# Mutating a nanobody against an ankyrin repeat protein

The nanobody covered a patch of loops and helix edges on an ankyrin repeat domain-containing protein from Alphaproteobacteria. This surface combined a serine- and threonine-rich N-terminal stretch, a helix end with its following loop, and the end of a neighbouring helix.

Target: MATTSSTASPQLPQAFIAAAKAGDTDTIRRMLDSGFTAINHVEPQTGFTALHYAAARNARGVLKLLLATGACDYSLRDRQGRTAARLAVEVADNPAAGRLLYDKLHAQHPQAEPTTGDEQGLRAAPQQRRR

Starting nanobody: EVQLVESGGGLVQTGDSLRLSCAASGSTYNLVLSAWFRQAPGKQRELVARVSVLGTITYADFAKVRFTISRDTAKQTVYLQMSSLRPEDTAVYYCAVGFDGRDYWGQGTQVTVSS

The two are predicted to dock like this:
């Protein structure tokens, strides 16, 4: 029996990654609304997901949409062992996004230990609980 | 993997209402693409309603007025509220979810609408 989900359009994970890399919020939204679900697809060459690109490039619109899915795995590391939270701080120089992504990581994985550099990339900020 | 259990189908009369439920189990999930499809005897399976990963709802034309899809993420359950049922709504109704690039389907629940 053939799958008739509205993912029938050829929505390749490579296109999702490319849209995130380009900061193309409209394409990300269209893909998500059309049934794309491979949100955590990993680009083999870099180990980046769309979330890594959104964080590293400070692509606020793409980041907002990815967060809204509730489906991101915040613990994924690129080939250099970096989470998206670390990229937001170290590459994008956006400590607020870094704190947000770090809090999401620990909410999602409360037993996870920080990697080397995670705390150093985040300023000593007041702890806030987000719902 | 994800397992889906549909419930709420049955035999009803024209004009009745019916609420279908689809519970997702097997893993912890926050949000997934969720849909209801139906297949009447001798016809191809067709979309009834879909909720995207962002929560955007799409209805087939025949469902726009009479059916409502909703989702309870705390219970990992998606619903289809069907009202003003007609004999042509008689079909097997299938729950489907999209997760991590894969589609998962329930076994279906029969809805039969008599005059």

Numbering runs sequentially along each chain, without an antibody scheme, and all mutations are in the binder. Every structure and binding outcome here was predicted computationally, not measured.

## Trial 1: Asn30Trp

Asn30, in CDR1, only grazed the target's Gly70. Tryptophan performed about the same in silico and was not kept. Its large ring found no lasting partner.

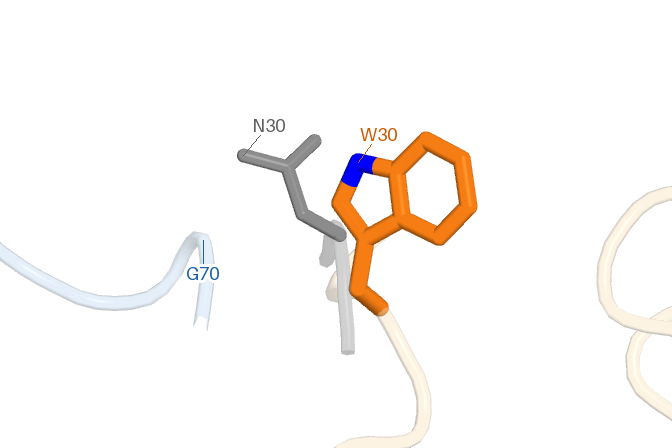
Asn30Trp near target Gly70, with the old side chain gray, the new one orange and the target blue. In every panel, a dashed line is a polar contact in that particular model; the discussion ignores those that don't recur across predictions.

## Trial 2: Val32Pro

Val32, also in CDR1, had no persistent target contact. The proline variant outperformed the start in silico and became the working design. Proline made no steady contact either, so it may have helped by restricting the loop's backbone.

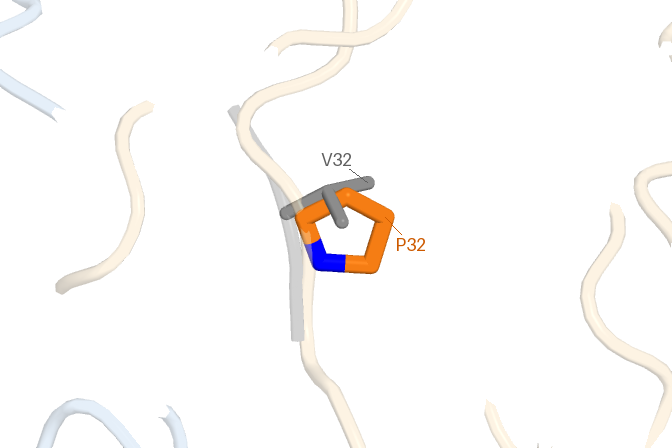
Val32Pro, with no target residue near enough to draw.

## Trial 3: Ser52Gly + Thr56Val

Both CDR2 residues lay against the target's Asp33, with Thr56 hydrogen bonding to it. This pair underperformed the working design in silico. Val56 still touched Asp33 but could not hydrogen bond, and Gly52 merely brushed target Leu32. Removing hydroxyls beside a carboxylate plausibly hurt, though neither mutation was tested alone.

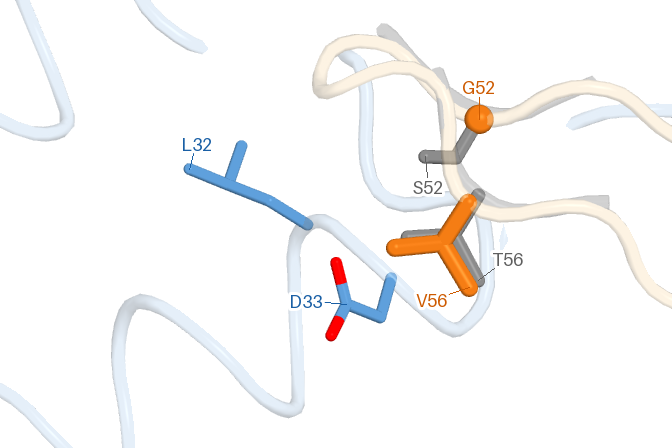
Ser52Gly + Thr56Val beside target Leu32 and Asp33.

## Trial 4: Tyr29Val + Ser34Met

Neither CDR1 residue engaged the target consistently. Together the mutations outperformed the working design in silico, and both were carried forward. Val29 settled against target Ala71, while Met34 made no steady contact. Elsewhere, binder Phe37 gained contact with target Thr7, binder Asp103 reached target Ser6, and binder Arg50 hydrogen bonded to the backbone of target Ser34. The pair may have reseated the nanobody more snugly.

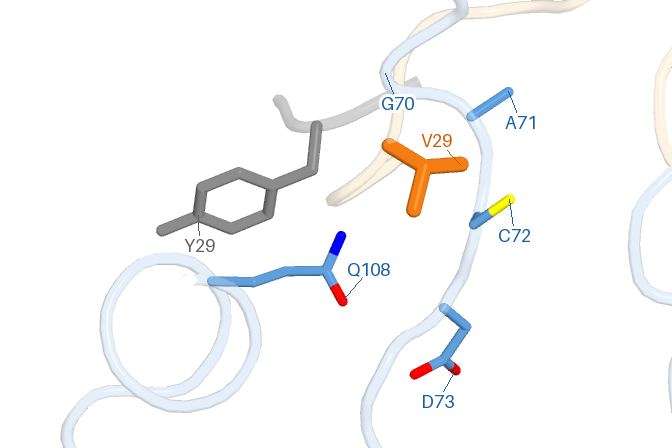
Tyr29Val near target Gly70, Ala71 and Asp73, with the old binder laid onto the new pose.

## Trial 5: Val29Gln + Leu33Asn

Val29 rested on target Ala71, and Leu33, also in CDR1, spanned target Thr7, Gly35 and Thr37. In silico, the variant underperformed. Gln29 only skimmed Gly70 and Ala71, and Asn33 retained just Thr37. The pose shifted, costing binder Phe37, Arg50 and Asp103 interactions. Polar amides probably substituted poorly for nonpolar packing at one or both sites.

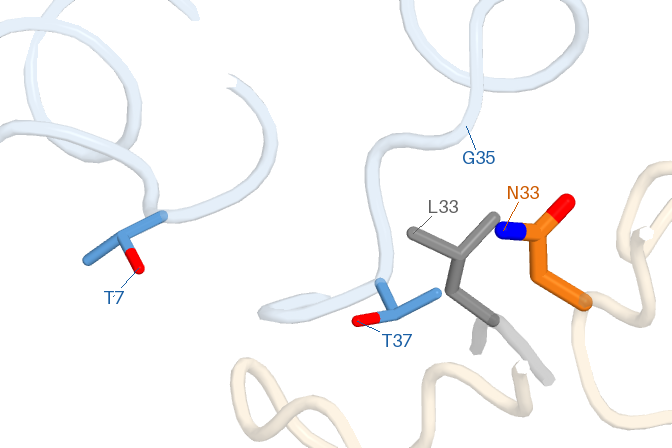
Leu33Asn among target Thr7, Gly35 and Thr37.

## Trial 6: Pro32Val + Leu33His

By now Pro32 lay against target Thr37 and Ile39, next to Leu33 on Thr7, Gly35 and Thr37. The double mutant underperformed by a wide margin in silico. His33 kept leucine's partners, but Val32 lost proline's and only grazed target Thr69. Giving up proline likely contributed, consistent with trial 2, although histidine may also have hurt.

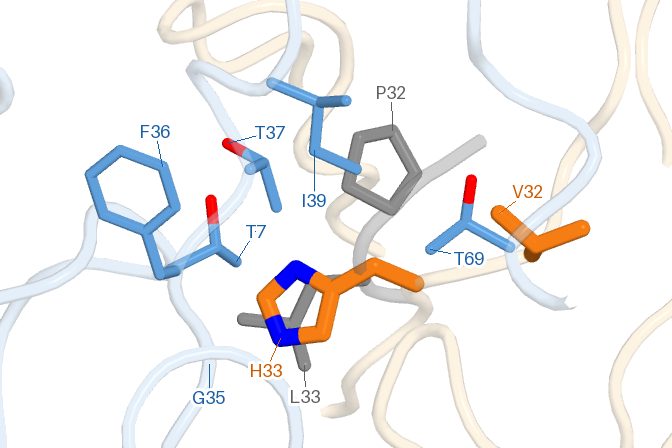
Pro32Val + Leu33His near target Thr7, Gly35, Thr37 and Ile39.

## Trial 7: Leu54His + Gly98Tyr

Leu54, in CDR2, nestled against target Leu32 and Leu65, while Gly98, in CDR3, lightly touched target Thr7 and Thr37. The combination badly underperformed in silico. The complex could not be modelled with confidence. Either a polar ring among leucines or bulk replacing glycine could have been responsible.

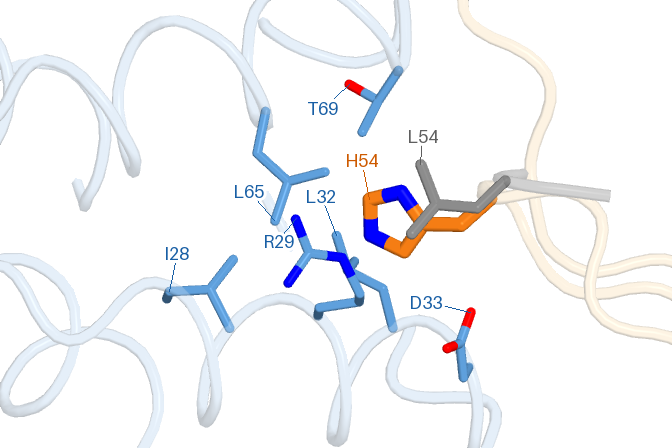
Leu54His near target Leu32 and Leu65, with the variant laid onto the earlier design's pose.

## Trial 8: Asp103Leu

Asp103, in CDR3, hydrogen bonded to target Ser6 and Thr7 and to the backbone of Thr7 and Ala8. Leucine roughly matched the working design in silico and was not adopted. It made no steady contact, and the links from binder Leu33 to target Thr7 and binder Arg50 to target Ser34 also disappeared. Hydrogen bonds to an exposed, probably flexible terminus may be worth little, since water competes for them.

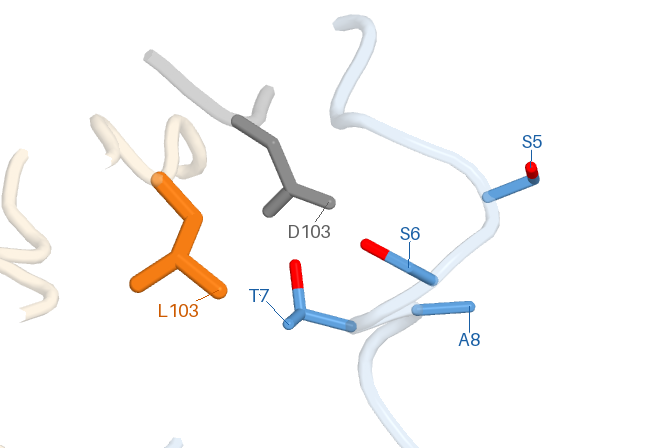
Asp103Leu beside target Ser6, Thr7 and Ala8.

## Trial 9: Gly98Tyr

Gly98, in light contact with target Thr7 and Thr37, was now mutated alone. Tyrosine underperformed severely in silico, again leaving no reliable pose. The position may lack room for a ring or require glycine's backbone freedom. This mutation was enough to account for trial 7, leaving the effect of Leu54His unknown.

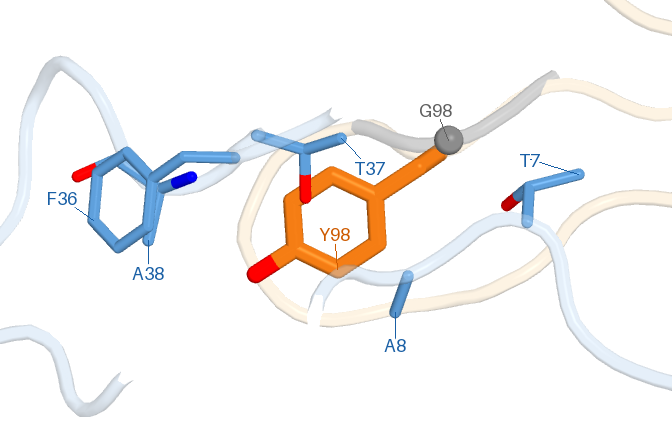
Gly98Tyr near target Thr7 and Thr37, with the variant laid onto the earlier design's pose.

## Trial 10: Val53Trp + Asp100Tyr

Val53, in CDR2, sat on target Thr69, and Asp100, in CDR3, formed a backbone-to-backbone hydrogen bond with target Thr37. The aromatic pair heavily underperformed in silico. Trp53 spread across target Leu32, Ile39, Thr69 and Ala71, but Tyr100 lost the backbone bond, and binder Leu33, Phe37 and Arg50 each lost an interaction. The added bulk may have pried the binder away from Thr37.

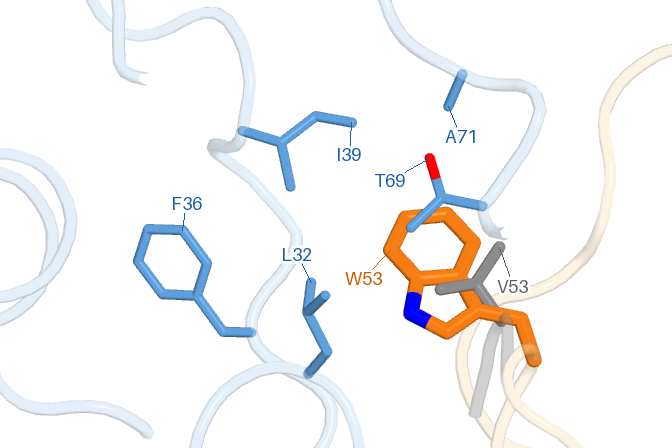
Val53Trp among target Leu32, Ile39, Thr69 and Ala71.

## Trial 11: Leu54Ile

Leu54 contacted target Leu32 and Leu65. Its isomer underperformed in silico. Ile54 kept Leu32 but traded Leu65 for Ala68 and Thr69, and binder Arg50 lost its hydrogen bond to target Ser34. With hydrophobicity essentially unchanged, branching closer to the backbone probably fitted this patch less well.

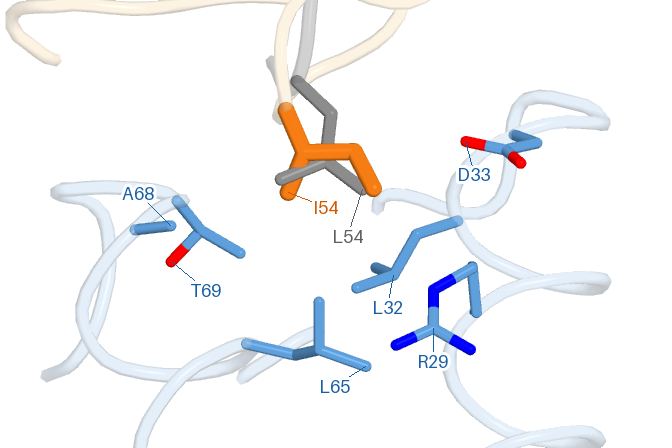
Leu54Ile near target Leu32, Leu65, Ala68 and Thr69.

## Trial 12: Leu33Asn + Phe99Leu

Leu33 bridged target Thr7, Gly35 and Thr37, whereas Phe99, in CDR3, only brushed Thr37. In silico, this variant greatly underperformed. Leu99 remained peripheral. Asn33 hydrogen bonded to the Gly35 backbone and kept Thr37, but lost Thr7. The pose shifted, and binder Arg50 and Asp103 lost hydrogen bonds. The similar shift in trial 5 made Asn33 the likelier cause.

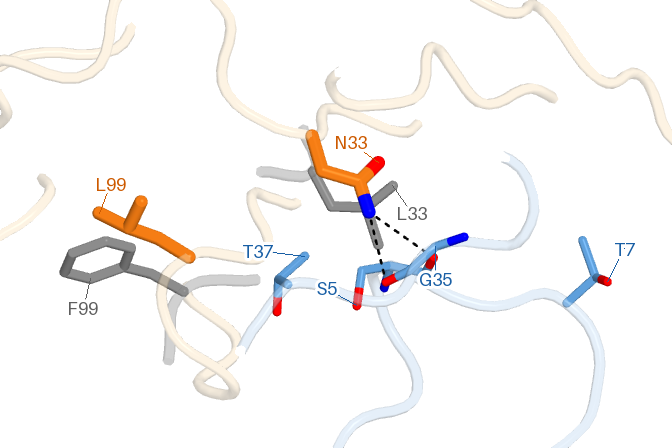
Leu33Asn + Phe99Leu near target Thr7, Gly35 and Thr37.

## Trial 13: Pro32Arg + Asp100Val

Pro32 leaned on target Thr37 and Ile39, and the backbone of Asp100 bonded to that of Thr37. The result underperformed dramatically in silico. No trustworthy binding arrangement emerged, perhaps because two supports for Thr37 were disturbed at once.

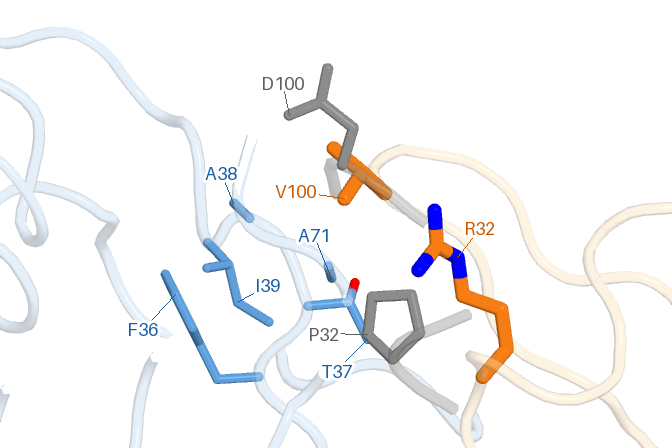
Pro32Arg + Asp100Val around target Thr37 and Ile39.

## Trial 14: Thr58Lys + Phe99Leu

Thr58, in CDR2, had no regular target partner, and Phe99 grazed target Thr37. This pairing outperformed in silico and became the working design. Lys58 made no steady contact and Leu99 still only grazed Thr37, so the contacts did not explain the gain. Leu99 was evidently tolerable here, further implicating Asn33 in trial 12.

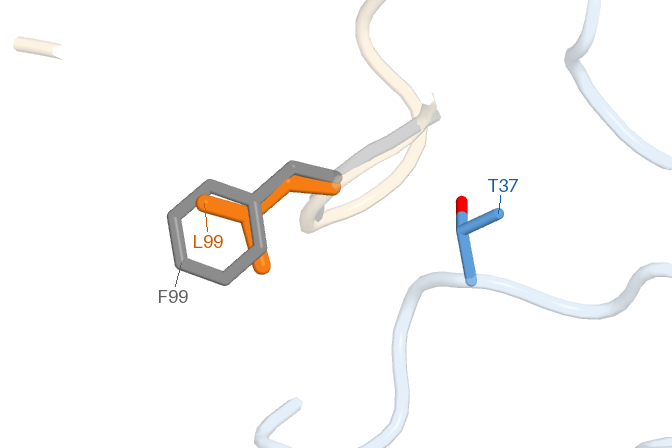
Phe99Leu beside target Thr37.

## Trial 15: Thr28Ser

Thr28, in CDR1, just reached target Gln108 and His109. Serine made no appreciable difference in silico, so threonine stayed. The same faint contacts persisted, suggesting that the methyl group did little.

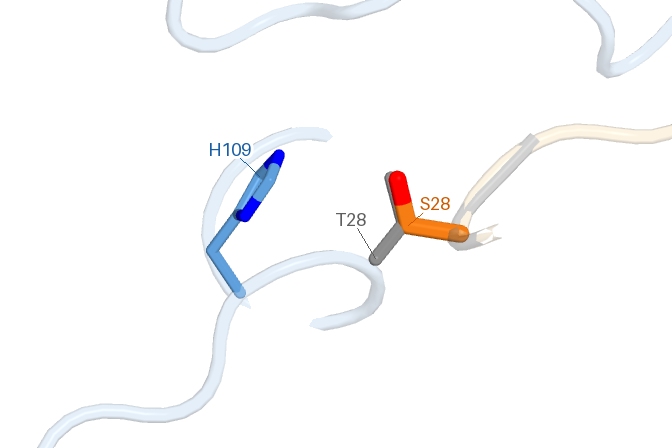
Thr28Ser near target His109.

## Trial 16: Thr56Ser

Thr56 touched and hydrogen bonded to target Asp33. In silico, serine came out about level and was not retained. Ser56 stayed against Asp33, bonding to its backbone, while binder Leu54 gained contact with target Thr69. Either small hydroxyl residue seemed adequate.

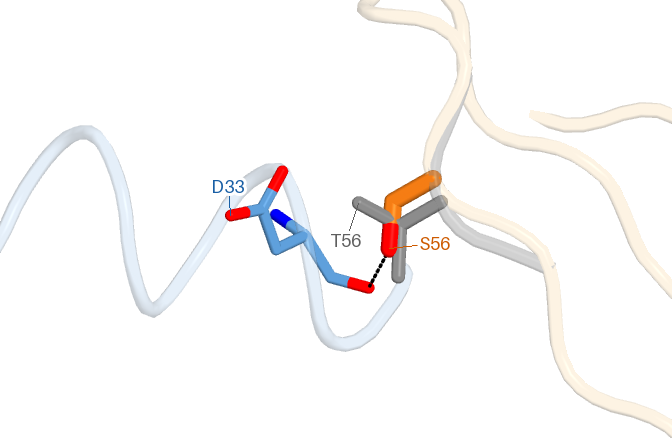
Thr56Ser beside target Asp33.

## Trial 17: Leu33Tyr + Ala35Gln

Leu33 covered target Thr7, Gly35 and Thr37, and nearby Ala35 skimmed Thr7. The two mutations strongly underperformed in silico. Tyr33 lay on target Ser34 and Gly35, abandoning both threonines, and Gln35 found no partner. Binder Ser52 gained a hydrogen bond to target Asp33, but binder Trp105 lost target Ser5. The larger side chains probably fitted poorly here.

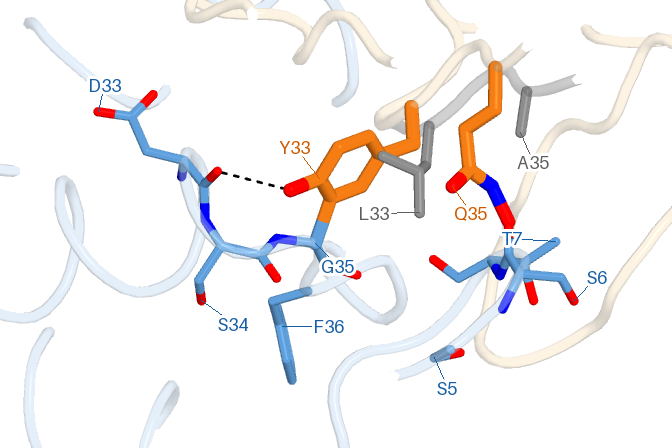
Leu33Tyr + Ala35Gln near target Thr7, Ser34 and Gly35.

## The final design

The best design came from trial 14 and carried Tyr29Val + Val32Pro + Ser34Met + Thr58Lys + Phe99Leu. It far outperformed the start in silico, with a confidently predicted interface.

Final nanobody: EVQLVESGGGLVQTGDSLRLSCAASGSTVNLPLMAWFRQAPGKQRELVARVSVLGTIKYADFAKVRFTISRDTAKQTVYLQMSSLRPEDTAVYYCAVGLDGRDYWGQGTQVTVSS

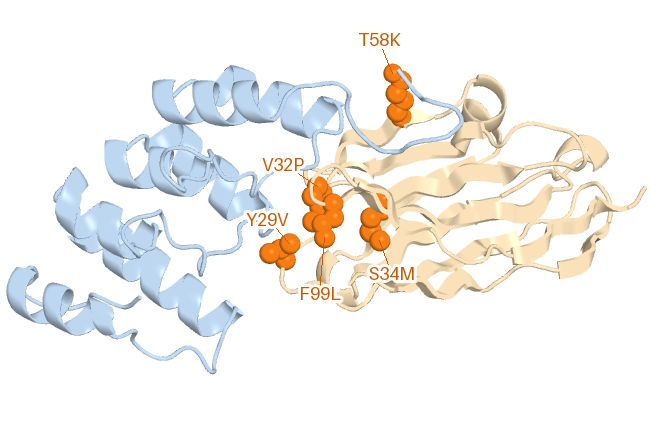
The final complex, with the target pale blue, the binder pale orange and side chains differing from the start as orange spheres.

## What this target wants

The predictions favored close packing around target Thr37, supplied by binder Pro32 and Leu33, with backbone hydrogen bonds from Asp100 and Gly101. Every replacement of Leu33 or Asp100 fared worse, though always alongside another mutation.

On the adjoining surface, they favored aliphatic residues: binder Leu54 against target Leu32 and Leu65, Val53 on Thr69, and Val29 on Ala71. Target Asp33 appeared to suit a small hydroxyl residue at binder position 56. In the final model, binder Asn30 and Arg50 added hydrogen bonds to the target backbone. Binder Phe37, Asp103 and Trp105 met the target's N-terminal stretch, although Asp103's hydrogen bonds appeared dispensable.

The clearest predicted liabilities were tyrosine in place of Gly98 and isoleucine in place of Leu54. Losing Pro32, putting polar or bulky residues at binder position 33, and pairing aromatics at 53 and 100 also looked unfavorable. Overall, the predictions favored well-fitting, modest side chains over added bulk.